The target is a DNA-binding phage zinc finger domain-containing protein from Lambovirus, or possibly one domain of it.

Target sequence: MQQDVINVTCPRCKARPGEQCGGRAKLDMAGNRIHAARASRYCEAFNLAVDAWGHLKISAENVSLGQTDPKRIAYHREQFSKKMDKVRALI

Starting nanobody, numbered sequentially along the chain: EVQLVESGGGLVQAGDSLRLSCTASGRTSSFYPMAWFRQAPGKEREFVSVIFPFVGVADYADSVRGRFSISADSAKNTVYLQMNSLKPEDTAVYYCAVGSSFNADLLDKREGYDHWGQGTQVTVSS

All structures and binding effects described here are computed, not measured.

## Step 1: Phe54 and Leu107

The nanobody receives methionine in place of Phe54 in CDR2 and valine in place of Leu107 in CDR3. The starting design, which serves as the first template, has no reliable pose, so neither old residue has known contacts. The variant comes out behind in the prediction. It also lacks a reliable pose, leaving the cause unexplained.

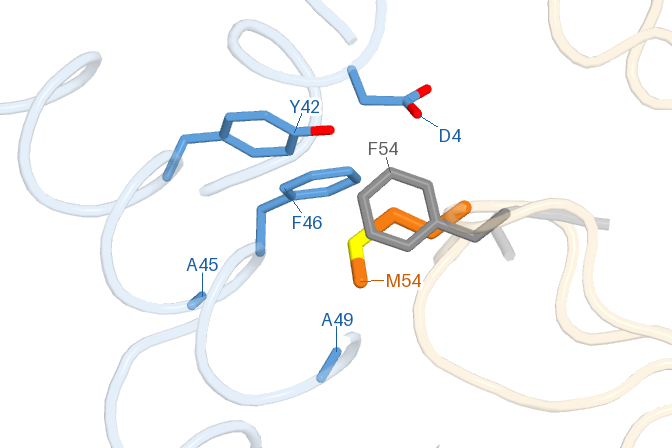
Methionine (orange) in place of Phe54 (gray), with target residues including Tyr42, Phe46 and Ala49 in blue. Dashes in these pictures mark polar contacts in a single prediction; a bond that most other predictions lack is treated as absent in the text.

## Step 2: Val57 and Asp105

Phenylalanine goes in place of Val57 in CDR2 and serine in place of Asp105 in CDR3, again with no established contacts to lose. The prediction puts this variant about level with the template, which stays. Its placement on the target remains uncertain.

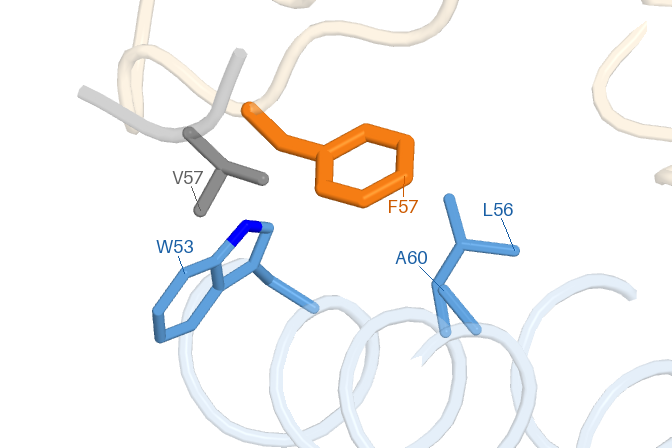
Phenylalanine in place of Val57, with target Trp53, Leu56 and Ala60.

## Step 3: Tyr32 and Phe52

The mutations are glutamate in place of Tyr32 in CDR1 and leucine in place of Phe52 in CDR2, neither old residue having a known partner. This pair comes out ahead in the prediction and becomes the template. A credible pose emerges, with Leu52 against the target's Trp53 and Phe80, an aromatic surface suited to a nonpolar side chain. Glu32 makes no lasting contact, and the contacts do not reveal which mutation helps.

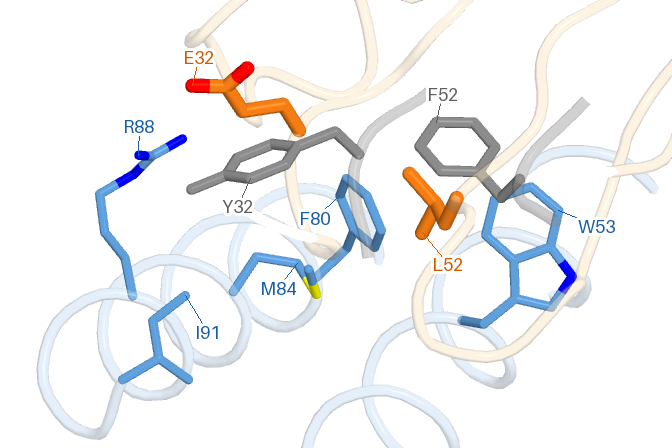
Leucine in place of Phe52 and glutamate in place of Tyr32, with target Trp53, Phe80 and Arg88.

## Step 4: Phe31, Leu52 and Asp105

This step puts valine in place of Phe31, arginine in place of Leu52 and leucine in place of Asp105. In the template, CDR1's Phe31 rests on target Ala45, Ala49, Val87 and Ile91, Leu52 meets target Trp53 and Phe80, and Asp105 forms a salt bridge with target Arg77. The result comes out far behind in the prediction, with no dependable pose. Bringing a charge onto a nonpolar patch and removing a salt bridge are both plausible costs.

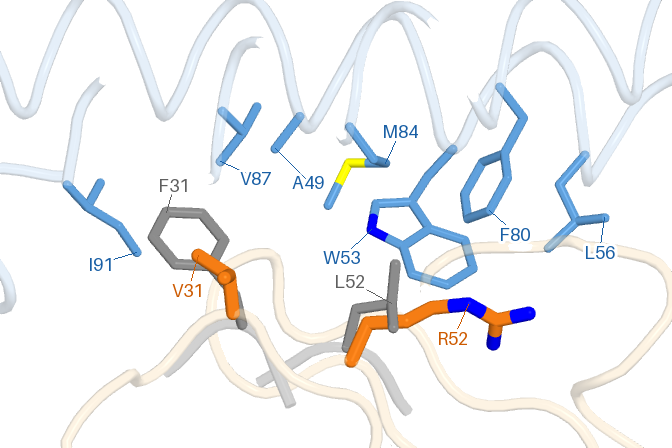
Valine in place of Phe31 and arginine in place of Leu52, with target Ala49, Trp53, Phe80 and Val87.

## Step 5: Leu52 and Val55

Arginine in place of Leu52 is now paired with isoleucine in place of Val55. These CDR2 positions cover target Trp53 and Phe80, and target Ala49 and Val50, respectively. In the prediction, the variant comes out far behind and cannot be placed reliably. Arg52, common to this step and the previous one, is the likelier cause, since burying its charge would cost hydration. The extra bulk of Ile55 may also matter.

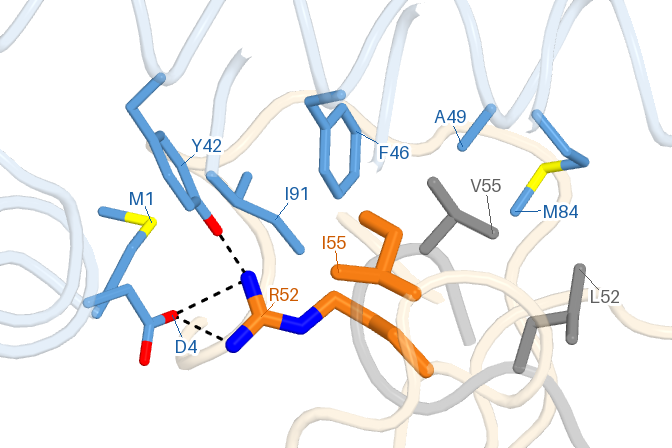
Arginine in place of Leu52 and isoleucine in place of Val55, with target Tyr42, Phe46, Ala49 and Met84.

## Step 6: Phe102, Asn103 and Ala104

CDR3 takes asparagine in place of Phe102, alanine in place of Asn103 and glycine in place of Ala104. Phe102 lies against target Met84 and Arg88, and its backbone hydrogen-bonds to target Ser81. Asn103 grazes that serine, while Ala104 contacts target Arg77. The rewritten loop comes out far behind in the prediction. No firm pose survives, perhaps because the ring's broad surface is gone and glycine loosens the loop.

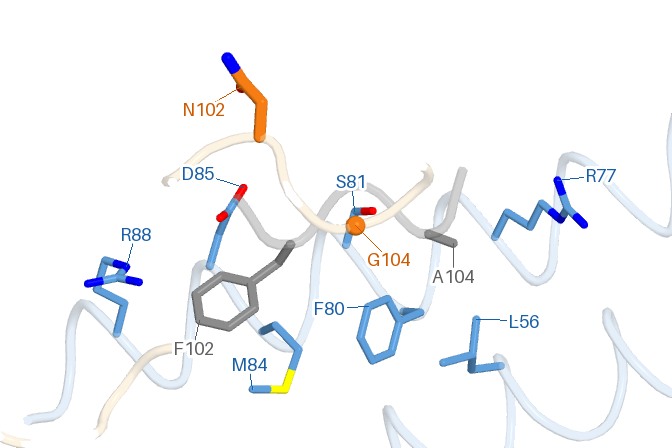
Asparagine in place of Phe102 and glycine in place of Ala104, laid onto the template's pose, with target Arg77, Ser81, Met84 and Arg88.

## Step 7: Phe31, Val57 and Ala58

Alanine goes in place of Phe31, glycine in place of Val57 and arginine in place of Ala58. Phe31 occupies the target patch of Ala45, Ala49, Val87 and Ile91. Val57 leans on target Trp53, which Ala58 only brushes. Together the mutations come out far ahead in the prediction, giving a new template.

Ala31 now contacts target Arg88, while Gly57 and Arg58 merely skim target Trp53. Elsewhere in the nanobody, Glu32 gains packing and a salt bridge with target Arg88, and Phe54 reaches target Val87. Removing the ring at 31 may let Phe54 settle into the patch and bring CDR1 up to the arginine, although no mutation is tested alone.

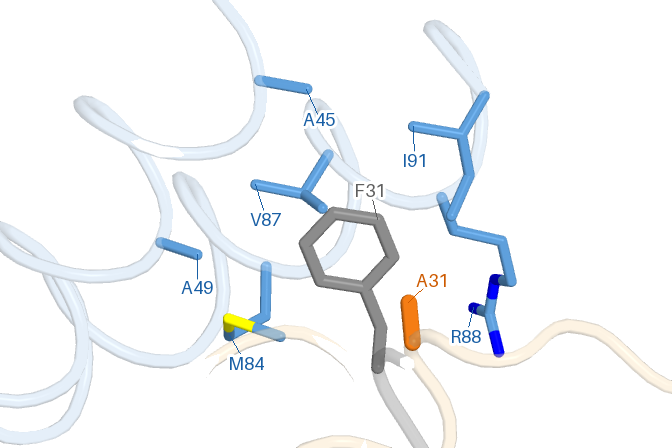
Alanine in place of Phe31, with target Ala45, Ala49, Val87, Arg88 and Ile91.

## Step 8: Ser30 and Gly57

Here histidine stands in place of Ser30 in CDR1 and threonine in place of Gly57. The old residues make only glancing contact, with target Ile91 and Trp53 respectively. The prediction has this variant coming out far behind. His30 skims target Asn7, Pro17 and Ile91. Thr57 packs against target Trp53 and hydrogen-bonds to it, but the nanobody's Val55 loses target Val50. A side chain at 57 may shift CDR2 enough to cost more than it adds.

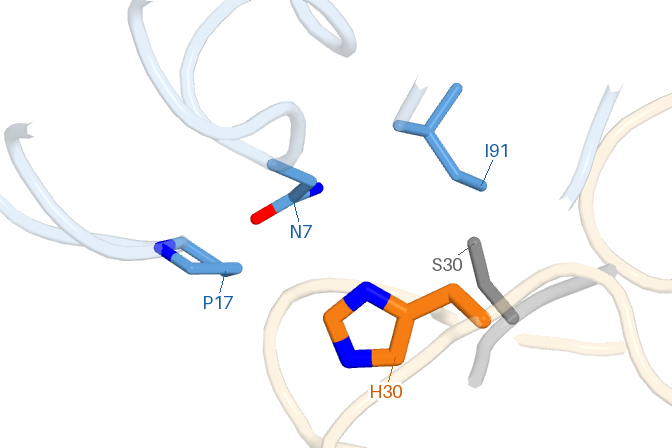
Histidine in place of Ser30, with target Asn7, Pro17 and Ile91.

## Step 9: Leu52 and Arg110

Phenylalanine returns in place of Leu52, which contacts target Trp53 and Phe80. Proline goes in place of Arg110, a CDR3 residue with no steady partner. The combination comes out ahead in the prediction and is carried forward as the template.

Phe52 keeps both aromatic partners, and Pro110 makes no lasting contact. The nanobody's Leu107 gains target Leu56, while its Phe102 leaves target Phe80. A ring may fit the aromatic pair better than leucine, or proline may steady CDR3. With Phe52 restored, Glu32 is all that persists from step 3.

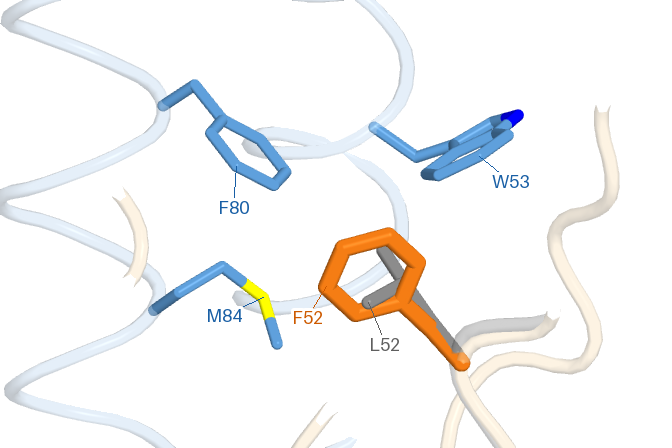
Phenylalanine in place of Leu52, with target Trp53, Phe80 and Met84.

## Step 10: Gly57 and Asp105

Aspartate is tried in place of Gly57, which grazes target Trp53, with threonine in place of Asp105, the salt-bridge partner of target Arg77. This design comes out far behind in the prediction and has no trustworthy pose. Neutral threonine cannot replace the ion pair, and a carboxylate beside the tryptophan may be poorly accommodated.

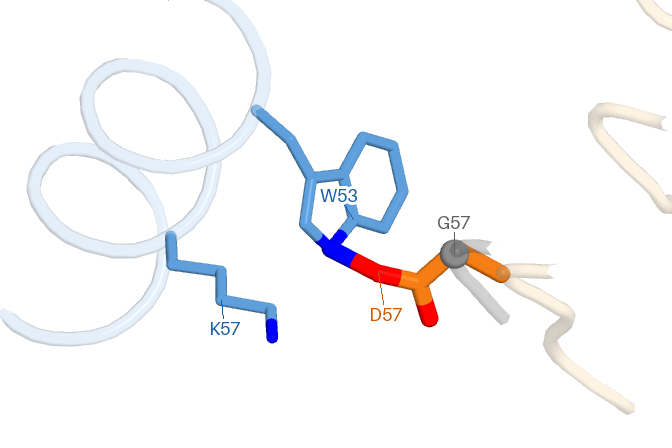
Aspartate in place of Gly57, with target Trp53 and Lys57.

## Step 11: Phe52 and Phe102

The nanobody takes tryptophan in place of Phe52 and methionine in place of Phe102. The first ring contacts target Trp53 and Phe80, and the second spans target Ser81, Met84, Asp85 and Arg88. Against the template, the pair comes out far behind in the prediction.

Both positions keep their partners. Trp52 adds target Met84, and the backbones of Met102 and Ala104 hydrogen-bond to target Ser81. In CDR1, Ala31 gains target Val87 and Ile91 while Ser29 loses target Arg88. These contacts do little to explain the loss, though a larger ring and a flexible chain may each fit less snugly.

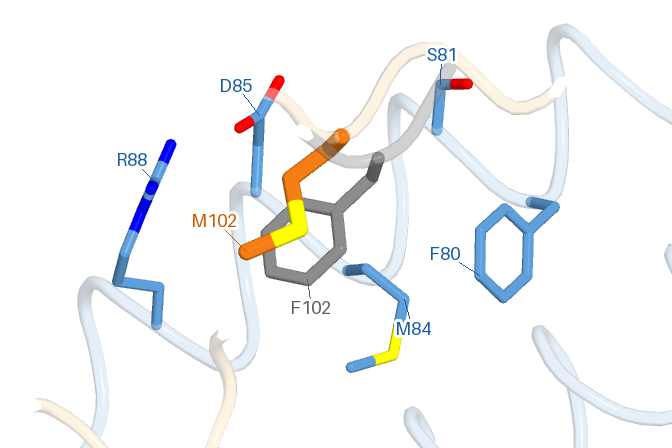
Methionine in place of Phe102, with target Ser81, Met84, Asp85 and Arg88.

## Step 12: Phe52 and Phe54

Leucine goes in place of Phe52, beside target Trp53 and Phe80, and tryptophan in place of Phe54. The latter sits among target Tyr42, Ala45, Phe46, Ala49, Val87 and Ile91. The variant comes out far behind in the prediction. Both new residues keep those partners, and CDR3 gains backbone hydrogen bonds to target Ser81. However, the nanobody's Ser29, Ala31 and Glu32 all lose their packing on target Arg88. The larger ring at 54 may prop CDR1 away, adding to any cost of Leu52.

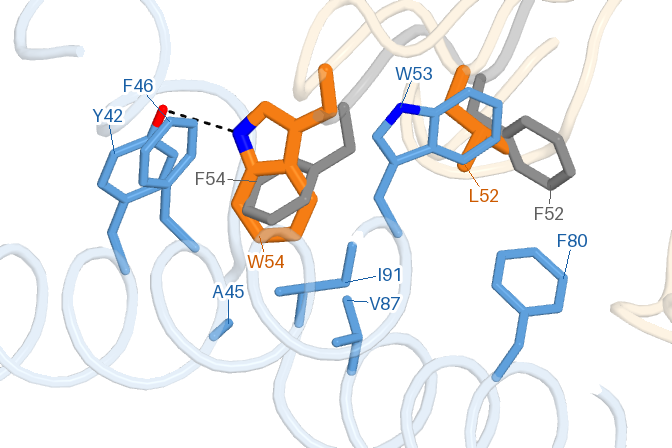
Tryptophan in place of Phe54 and leucine in place of Phe52, with target Tyr42, Phe46, Trp53, Phe80 and Val87.

## Step 13: Phe52, Phe102 and Asp105

This variant has glycine in place of Phe52, tryptophan in place of Phe102 and glycine in place of Asp105. On the target, the old residues engage the Trp53 and Phe80 pair, the surface from Ser81 to Arg88, and Arg77, respectively. It comes out behind in the prediction.

The pose shifts. Trp102 reaches the vacated aromatic pair, the backbone of Gly52 hydrogen-bonds to target Gln2, and Gly105 has no steady partner. The tryptophan may partly compensate for the missing ring, but the salt bridge to target Arg77 is gone and Phe54 loses target Val87.

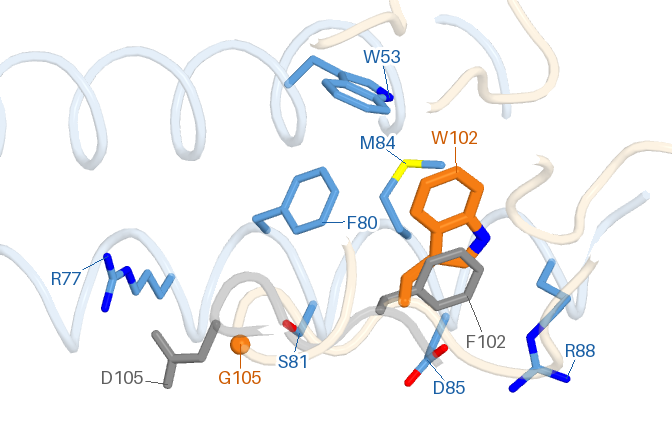
Tryptophan in place of Phe102 and glycine in place of Asp105, with target Trp53, Arg77, Phe80 and Met84.

## Step 14: Phe54, Ser100 and Phe102

Tyrosine in place of Phe54 accompanies isoleucine in place of both Ser100 and Phe102. Phe54 fills the target's hydrophobic patch around Phe46. In CDR3, Ser100 makes a backbone hydrogen bond with target Arg88, against which Phe102 also rests. The three mutations come out far behind in the prediction, without a reliable pose. Tyrosine may bury an unsatisfied hydroxyl, and two branched side chains may distort CDR3.

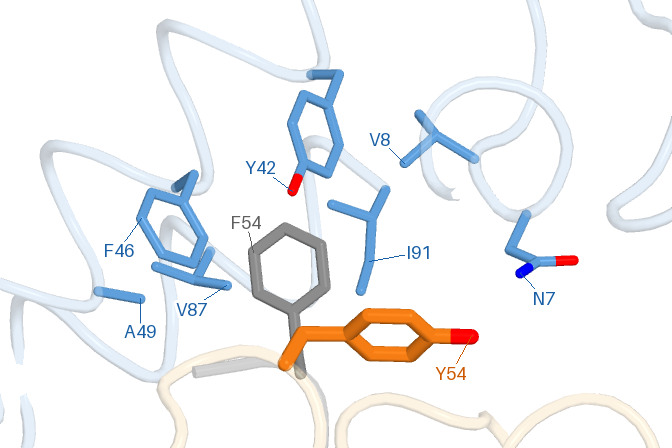
Tyrosine in place of Phe54, laid onto the template's pose, with target Val8, Tyr42, Phe46 and Ile91.

## Step 15: Phe54, Ser100 and Leu107

Tyrosine again stands in place of Phe54 in the hydrophobic patch, now with arginine in place of both Ser100 and Leu107. Ser100 bonds to target Arg88, and Leu107 covers target Leu56 and Phe80. In the prediction this design comes out far behind, and its pose is uncertain. The shared hydroxyl is a suspect, but so are positive charges placed beside a target arginine and on a nonpolar surface.

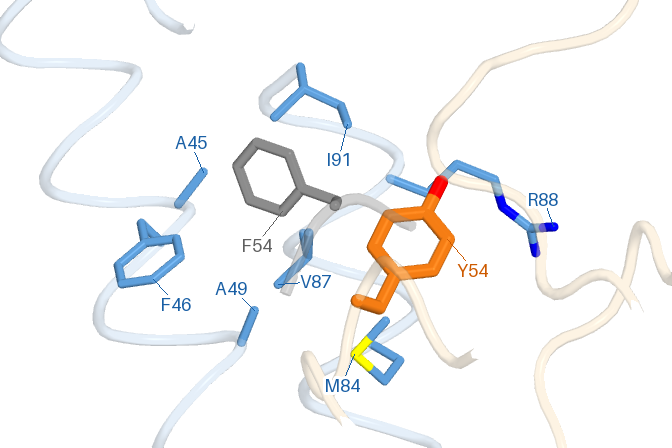
Tyrosine in place of Phe54, laid onto the template's pose, with target Ala45, Phe46, Ala49 and Val87.

## Step 16: Glu32 and Phe52

Two amides enter: glutamine in place of Glu32, which pairs with target Arg88, and asparagine in place of Phe52, which contacts target Trp53 and Phe80. They come out far behind in the prediction. Gln32 has no steady contact, its neighbors Ser29 and Ala31 also leave target Arg88, and Asn52 retains only target Trp53. Because glutamine is nearly the shape of glutamate, it is probably the charge that holds CDR1 to the arginine. The lost ring may contribute to the outcome too.

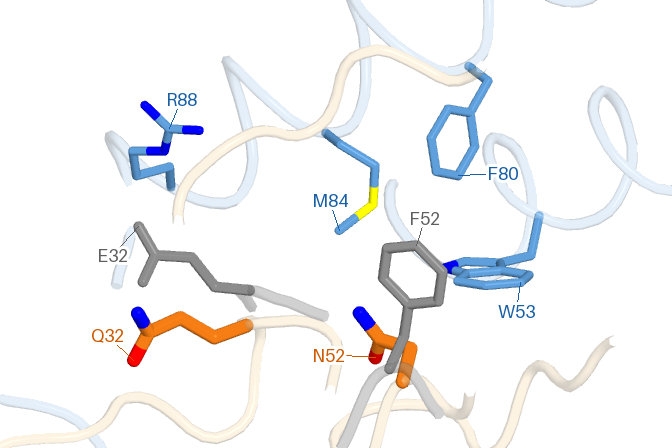
Asparagine in place of Phe52 and glutamine in place of Glu32, with target Trp53, Phe80 and Arg88.

## Step 17: Arg58, Ser100 and Phe102

Serine goes in place of Arg58, arginine in place of Ser100 and tryptophan in place of Phe102. Arg58 only brushes target Trp53, whereas both CDR3 residues engage target Arg88. The prediction shows the variant coming out far behind.

Ser58 remains peripheral, and Arg100 keeps the backbone hydrogen bond. Trp102 turns toward target Trp53 and Phe80, leaving target Asp85 and Arg88, and Glu32 loses its salt bridge. The added positive charge and the relocated ring may both disturb the contacts around target Arg88.

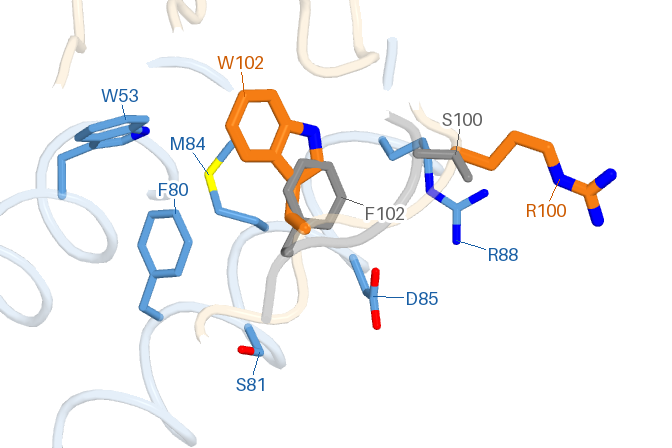
Tryptophan in place of Phe102 and arginine in place of Ser100, with target Trp53, Phe80, Asp85 and Arg88.

## Step 18: Gly57 and Leu107

The mutations are tryptophan in place of Gly57, at the edge of target Trp53, and phenylalanine in place of Leu107, which lies on target Leu56 and Phe80. This pair comes out behind in the prediction. Both new rings press on target Trp53, and Phe107 keeps target Phe80 but leaves target Leu56. Meanwhile Phe52 loses target Phe80, and Val55 loses target Ala49 and Val50. The added bulk seems to displace existing CDR2 packing.

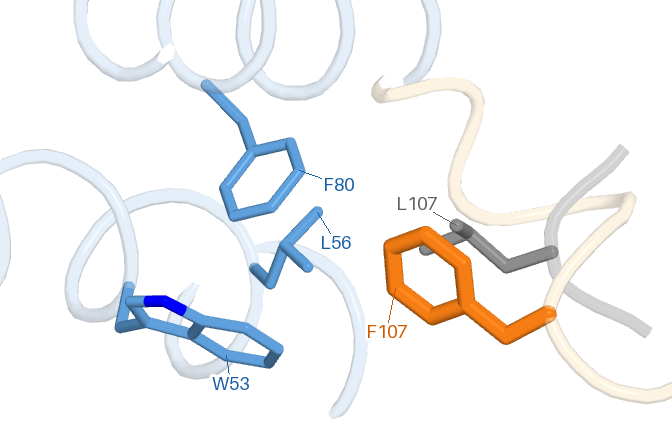
Phenylalanine in place of Leu107, with target Trp53, Leu56 and Phe80.

## Step 19: Ser29, Ala31 and Ser100

Threonine goes in place of Ser29, proline in place of Ala31 and aspartate in place of Ser100. All three old residues touch target Arg88, the two in CDR1 by packing and Ser100 through its backbone. The variant comes out behind in the prediction.

Pro31 keeps the arginine and adds target Ile91, but Thr29 only skims target Asn7 and Ile91, and Glu32 packs less closely. Asp100 retains the backbone bond without forming a salt bridge. A reshaped CDR1 may fit the arginine less well.

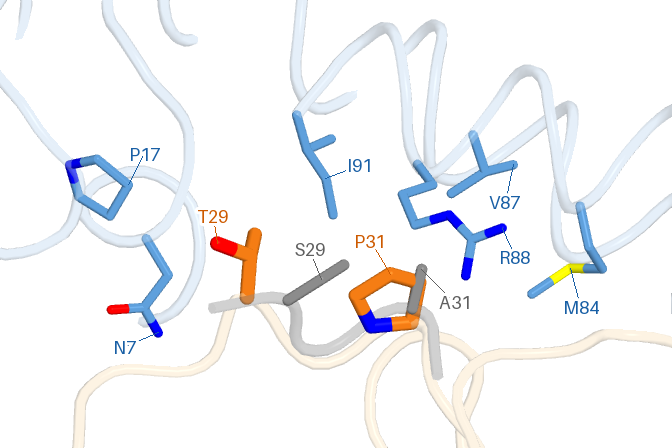
Proline in place of Ala31 and threonine in place of Ser29, with target Asn7, Arg88 and Ile91.

## What the predictions favor

The best design is the template from step 9, which carries Ala31, Glu32, Gly57, Arg58 and Pro110. It comes out far ahead of the start in the prediction, with a confidently modelled interface.

Final sequence: EVQLVESGGGLVQAGDSLRLSCTASGRTSSAEPMAWFRQAPGKEREFVSVIFPFVGGRDYADSVRGRFSISADSAKNTVYLQMNSLKPEDTAVYYCAVGSSFNADLLDKPEGYDHWGQGTQVTVSS

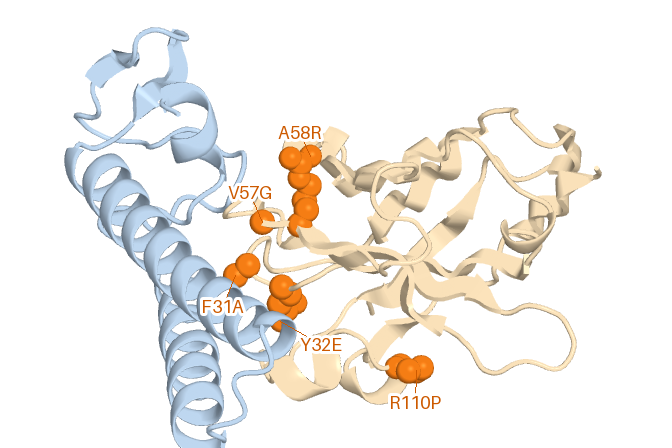
The final complex, with the target in pale blue, the nanobody in pale orange and side chains that differ from the start as orange spheres.

The predictions favor nonpolar side chains of closely matched size on the target's helical face. The nanobody's Phe54 fills the patch formed by target Tyr42, Ala45, Phe46, Ala49, Val87 and Ile91, and its Phe52 meets target Trp53 and Phe80. Its Phe102 lies along target Ser81, Met84, Asp85 and Arg88. Val55 and Leu107 extend this packing to target Val50 and Leu56.

Two target arginines call for acidic partners. Target Arg77 pairs with the nanobody's Asp105, with Ala104 alongside. Target Arg88 pairs with Glu32, supported by the small Ser29 and Ala31 and by the backbone of Ser100. Glycine is favored at nanobody position 57, while the separate value of Arg58 and Pro110 is unknown.

Since mutations always come in groups, the cautions are inferences. The predictions argue against polar or charged groups on the nonpolar patches, tryptophan at the three phenylalanine positions, added bulk around target Trp53, and removal of either acid. Above all, they disfavor new contacts gained at the expense of the packing and charge pairing around target Arg88.